A binder for this site on an archaeal two-component response regulator had to cover a chemically mixed surface. Acidic side chains lay among hydrophobic ones and exposed backbone groups, so burying the nonpolar parts risked stripping water from polar groups without giving them new partners.

Target sequence: MNSVKILIIDDDEDLIVSTKILLNGNGIEVIGAINGEEGIKKALEEKPDYIFIDIDMPGMDGWETLKKIKSHEELKNIPVAMLTATSLSDSIDREEIEGINDYITKPFTREDIIECLRQVYDF

Starting nanobody (VHH) sequence: QVQLVESGGGSVQAGGSLRLSCAASGYTPRSIYNAWFRQAPGKGDERVAVIFPRRGRTNYADSVKGRFTISQDNAKNTVYLQMNSLKPEDTALYYCASNTRIDYHQFVFNWGQGTQVTVSS

All structures and binding effects described here came from computational models of the complex and their evaluation, not from measurements. Residues are numbered sequentially along each chain, without an antibody numbering scheme.

At the start, the binder's framework lay against target Arg94, Ile97 and Glu98. CDR1 met the target around Asn101, CDR2 covered Asp102 and Tyr103, and CDR3 extended to Val120 and Tyr121. Each substitution was made in the working design, the best one so far, and compared with it.

## Trial 1: R54A

R54A in CDR2 left the predicted binding essentially unchanged and was not kept. Arg54 had hydrogen-bonded to the backbone of target Arg118 and rested against Gln119, whereas alanine kept only the Gln119 contact. Binder Arg30 took up a bond to the same Arg118 backbone, which may have compensated.

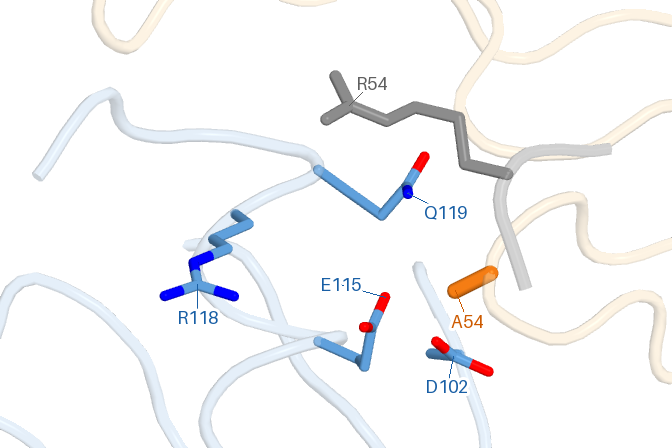
R54A near target Asp102, Glu115, Arg118 and Gln119, with the old side chain in gray, the new one in orange and target residues in blue. Throughout, dashed lines are the polar contacts of just the one model drawn; some don't hold up in repeat predictions, and the text doesn't count them.

## Trial 2: F109I

F109I in CDR3 was predicted to destabilize the complex and was discarded. Phe109 had lain against target Glu98, but the isoleucine variant could not be placed reliably on the target. A flat ring may cover the aliphatic part of glutamate better than a β-branched chain.

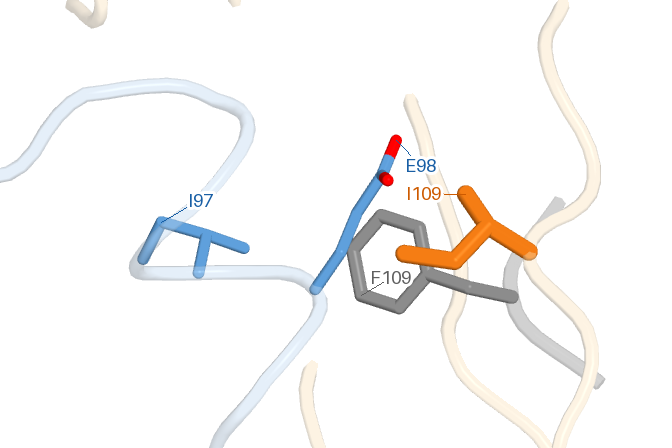
F109I beside target Ile97 and Glu98.

## Trial 3: F109L

With F109L, the modelled interaction became weaker, and phenylalanine stayed. No dependable binding arrangement emerged to replace the ring's contact with target Glu98. Leucine is hydrophobic but not β-branched, so the two results together suggested a need for the ring's size or shape.

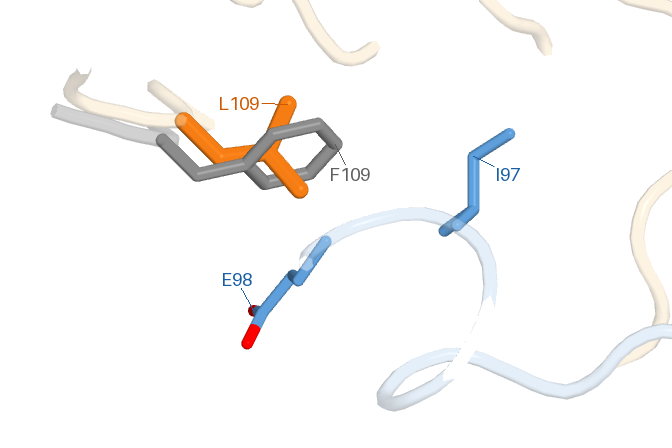
Target Ile97 and Glu98 around F109L.

## Trial 4: I32F

I32F in CDR1 brought neither a predicted gain nor a loss, and isoleucine was retained. Ile32 had touched target Asn101 and Gln119, while the larger phenylalanine met Gln119 and Val120. The position apparently had room for a ring, which exchanged neighbors without net benefit.

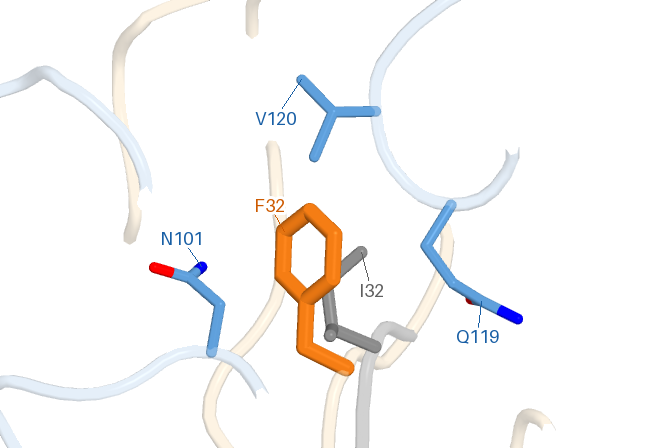
I32F with target Asn101, Gln119 and Val120.

## Trial 5: R57Y

The modelled interface held steady with R57Y in CDR2, which was not adopted. Arg57 had leaned on target Tyr103 and hydrogen-bonded to its backbone. Tyrosine preserved the nonpolar contact but lost the bond, and a new salt bridge between binder Arg54 and target Glu115 may have offset that loss.

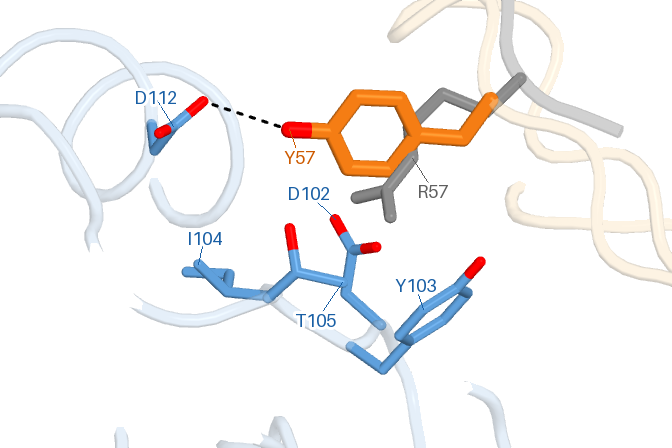
R57Y near target Asp102, Tyr103, Ile104, Thr105 and Asp112.

## Trial 6: Y104V

Y104V in CDR3 was predicted to bind about as well as the working design, which stood. Tyr104 had rested against target Tyr121, whereas the shorter valine only grazed Val120 and Tyr121. The aromatic pairing therefore seemed to contribute little.

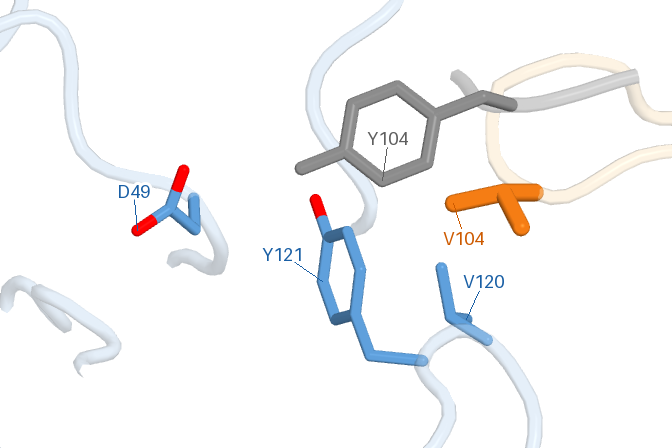
Y104V alongside target Asp49, Val120 and Tyr121.

## Trial 7: R30K

R30K in CDR1 had no appreciable predicted effect and was set aside. Arg30 had only brushed target Gln119 and Val120, and lysine found no lasting partner. The exchange preserved the charge and gave up little.

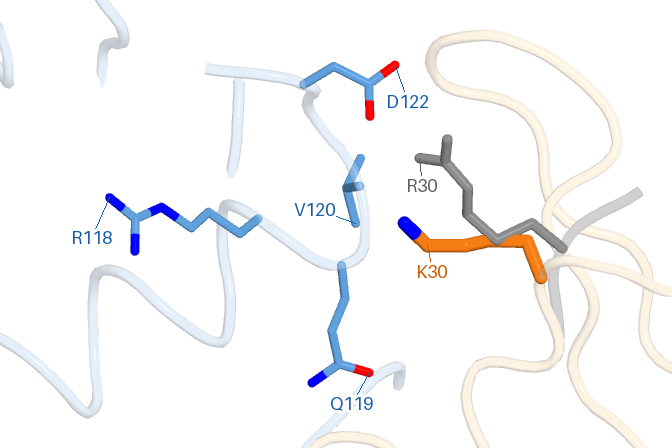
R30K near target Arg118, Gln119, Val120 and Asp122.

## Trial 8: R57T

Predicted stability stayed level with R57T, so arginine remained. Threonine lost both the backbone hydrogen bond and the nonpolar contact with target Tyr103. Salt bridges appeared elsewhere, from binder Arg54 to target Glu115 and from binder Arg101 to target Asp122. Together with R57Y, this suggested that Arg57's contacts were replaceable.

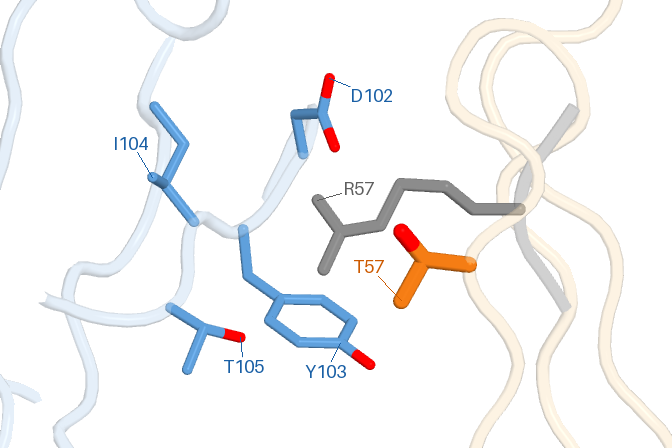
R57T beside target Asp102, Tyr103, Ile104 and Thr105.

## Trial 9: I32R

I32R produced a predicted loss and was dropped. Where Ile32 had fitted against target Asn101 and Gln119, arginine left the binder's placement uncertain. Since phenylalanine had been tolerated, the likelier problem was charge rather than bulk, as a partly buried guanidinium group is costly to desolvate.

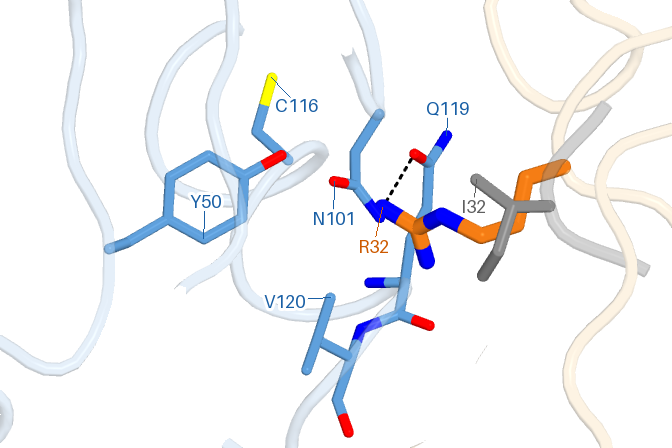
I32R among target Tyr50, Asn101, Cys116, Gln119 and Val120.

## Trial 10: Y33I

Y33I in CDR1 left the modelled interaction about as strong as before and was not carried forward. Tyr33 had hydrogen-bonded to the backbone of target Ile97 and Ile100 while touching Ile97 and Asn101. Isoleucine lost those bonds but settled against Ile100 and Asn101. That nonpolar contact, with a new salt bridge from binder Arg54 to target Glu115, may have sufficed.

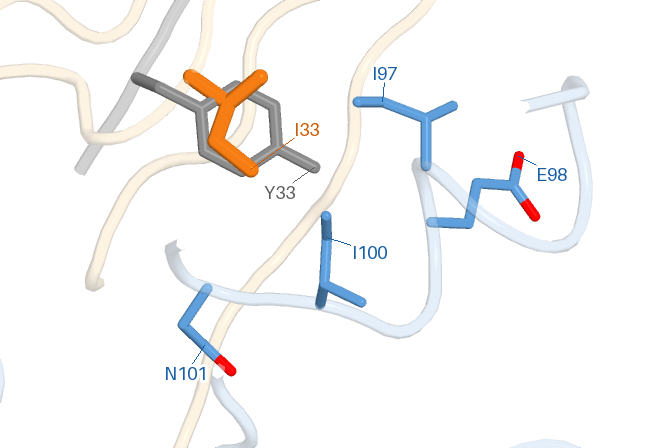
Y33I with target Ile97, Glu98, Ile100 and Asn101.

## Trial 11: N99K

N99K in CDR3 gave a large predicted gain and entered the working design. Asn99 had hydrogen-bonded only to the backbone of target Ile100. Lysine kept that bond and added others to the Glu98 backbone and to Asn101. Its long, flexible chain probably delivered the ammonium group into a cluster of oxygen acceptors that asparagine could not fully reach.

Elsewhere, binder Tyr33 lost its bond to target Ile100. Binder Arg30 replaced Arg54 at the backbone of target Arg118, and Arg54 paired with target Glu115, although close to Arg118's like charge.

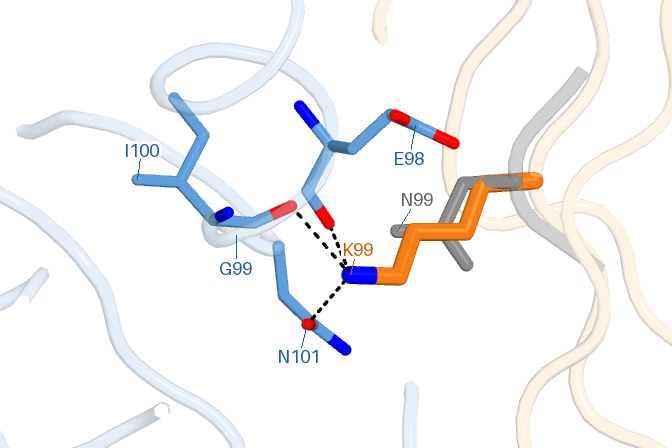
N99K at target Glu98, Gly99, Ile100 and Asn101.

## Trial 12: K99R

The modelled interface deteriorated with K99R, and lysine was kept. Arginine still bonded to the target's Glu98 backbone and Asn101, but it lost the Ile100 backbone bond and approached the positive charge of target Lys70. Charge alone was apparently insufficient, and the compact tip of lysine seemed to fit better than a broad guanidinium group.

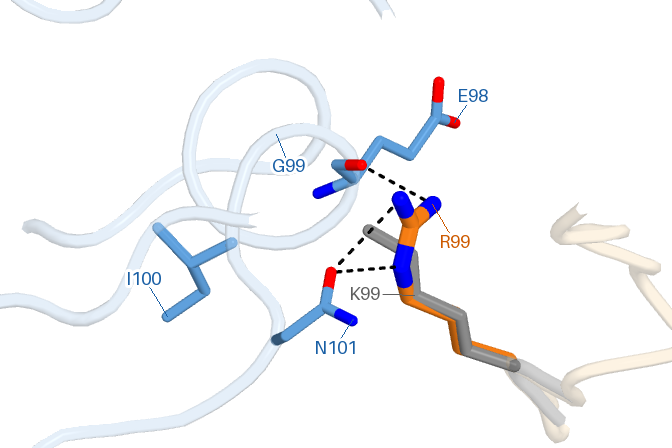
K99R at target Glu98, Gly99, Ile100 and Asn101.

## Trial 13: Y33V

Y33V was predicted to bind worse and was not retained. Valine kept the contact with target Asn101 but lost tyrosine's backbone bond and nonpolar contact with Ile97. Isoleucine had also given these up, without penalty, but had reached Ile100. Valine may have been too short to compensate, although the comparison was imperfect because Y33I preceded Lys99.

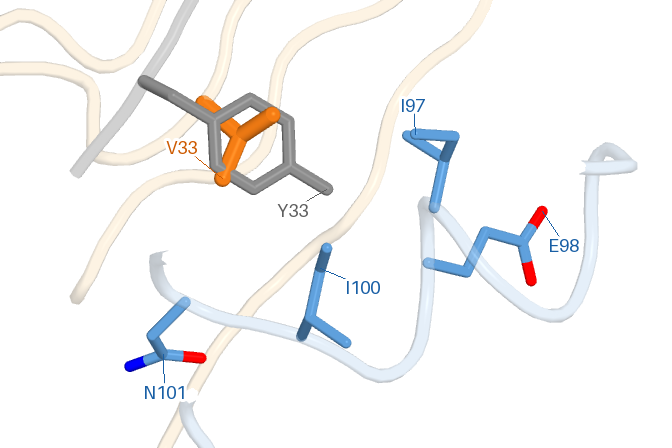
Y33V near target Ile97, Glu98, Ile100 and Asn101.

## Trial 14: Y33E

Y33E was predicted to destabilize the complex severely and was rejected. Tyr33 had engaged target Ile97 and Asn101, whereas the glutamate variant yielded no trustworthy model of the complex. A carboxylate would be poorly accommodated beside a hydrophobic side chain and backbone carbonyls, with the acidic target Glu98 nearby.

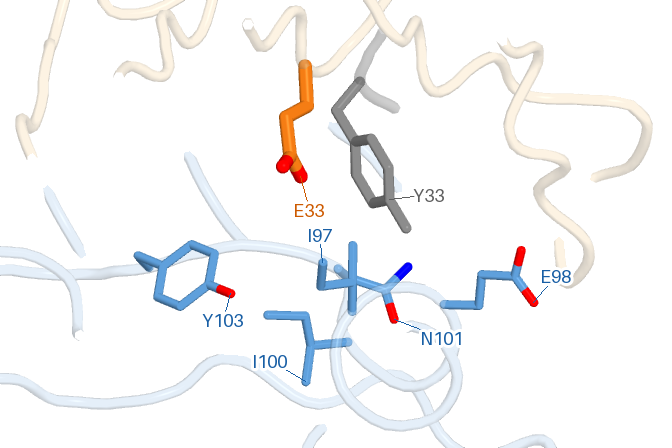
Y33E with target Ile97, Glu98, Ile100, Asn101 and Tyr103.

## Trial 15: R30W

R30W made little difference to predicted binding, and the working design stayed as it was. By now Arg30 hydrogen-bonded to the backbone of target Arg118 and Gln119 and formed a salt bridge with Asp122. Tryptophan made no persistent contact. The contacts did not explain why this cost so little, though solvent-exposed polar pairs often add little net stability.

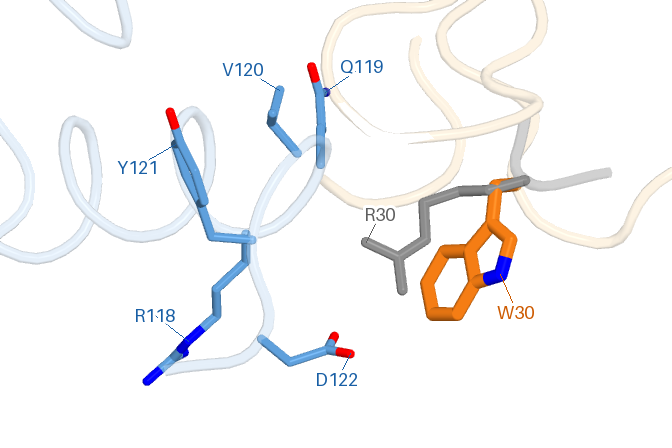
R30W near target Arg118, Gln119, Val120, Tyr121 and Asp122.

## Trial 16: R101I

R101I in CDR3 was neutral in the predictions and was not taken up. Arg101 had touched target Val120 and hydrogen-bonded to its backbone, while isoleucine kept only the nonpolar contact. The bond appeared dispensable, although binder Arg30 and Arg54 also rearranged their contacts.

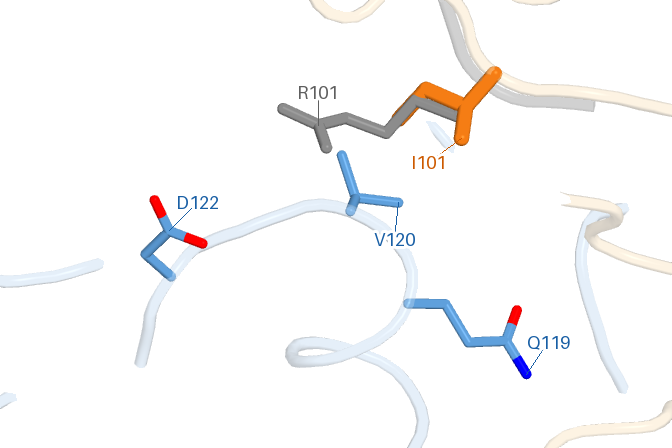
R101I beside target Gln119, Val120 and Asp122.

## Trial 17: F52D

F52D in CDR2 caused a large predicted loss, so phenylalanine remained. Phe52 had covered target Asn101, Asp102 and Tyr103, and with aspartate the binder's position could no longer be established. The substitution removed a broad nonpolar face and would have put a negative charge near target Asp102. Either change could have been responsible.

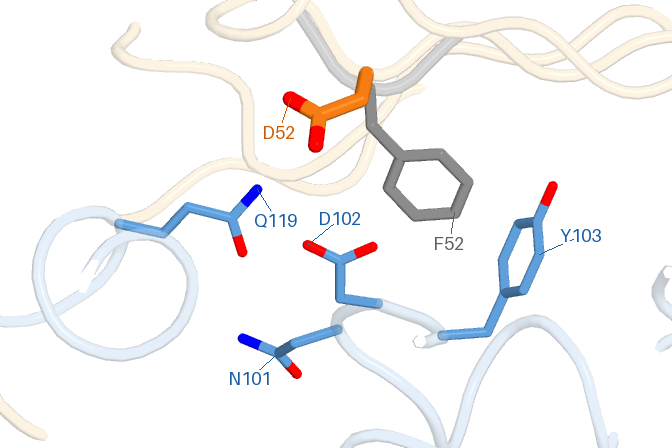
F52D, with the variant laid onto the earlier design's pose, near target Asn101, Asp102, Tyr103 and Gln119.

## Trial 18: P53K

With P53K in CDR2, the modelled interaction became stronger, and the substitution was kept. Neither proline nor lysine made a stable contact with the target. Instead, the adjacent binder Arg54 left the like-charged target Arg118, formed a salt bridge with Asp102 and hydrogen-bonded to the Tyr103 backbone. Removing proline's backbone constraint may have let the loop reorient, and the added positive charge may also have suited this acidic region.

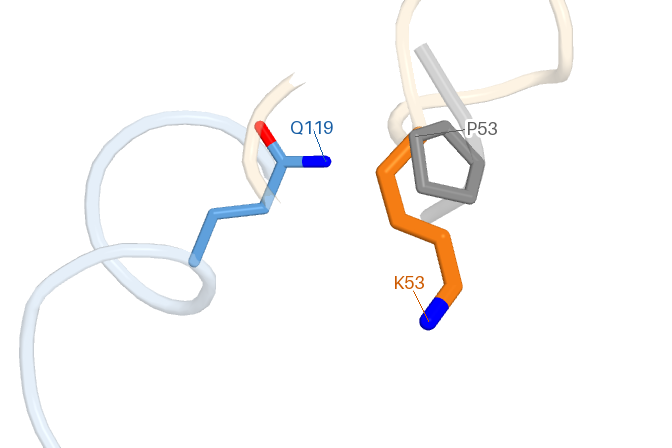
P53K near target Gln119.

## The final design and the target's preferences

The best design overall carried N99K and P53K. It was predicted to bind far better than the starting nanobody, with moderate confidence in the modelled interface.

Final sequence: QVQLVESGGGSVQAGGSLRLSCAASGYTPRSIYNAWFRQAPGKGDERVAVIFKRRGRTNYADSVKGRFTISQDNAKNTVYLQMNSLKPEDTALYYCASKTRIDYHQFVFNWGQGTQVTVSS

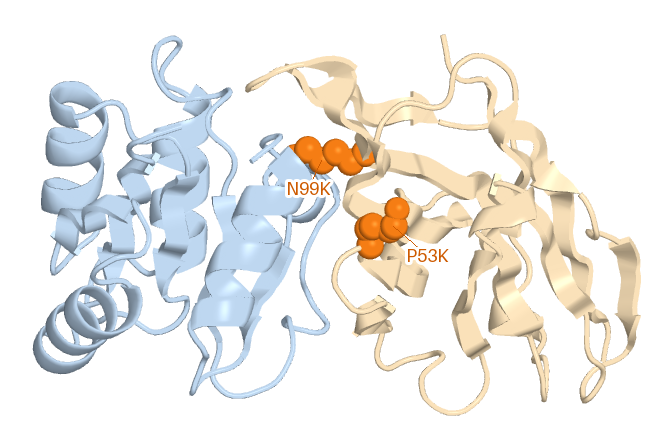
The whole final complex, with the target in pale blue, the binder in pale orange and the side chains that differ from the start as orange spheres.

The predictions favored an interface centered on the target stretch from Ile97 to Tyr103. At binder position 99, lysine suited the acceptors of target Glu98, Ile100 and Asn101 better than asparagine or arginine. Around it, they favored retaining binder Phe109 against target Glu98 and Phe52 over target Asn101 to Tyr103. Binder position 33 called for a sizeable uncharged residue, with tyrosine best supported, and position 32 accepted isoleucine or phenylalanine.

In CDR2, the models preferred lysine to proline at position 53, apparently for an indirect reason. Binder Arg54, replaceable at the start, ended up forming salt bridges with target Asp102, Asp112 and Glu115. Binder positions 30, 57, 101 and 104 tolerated the substitutions tried but offered no predicted gain.

The predictions disfavored acidic residues at binder positions 33 and 52, valine at 33, arginine at 32 or 99, and isoleucine or leucine in place of the ring at 109.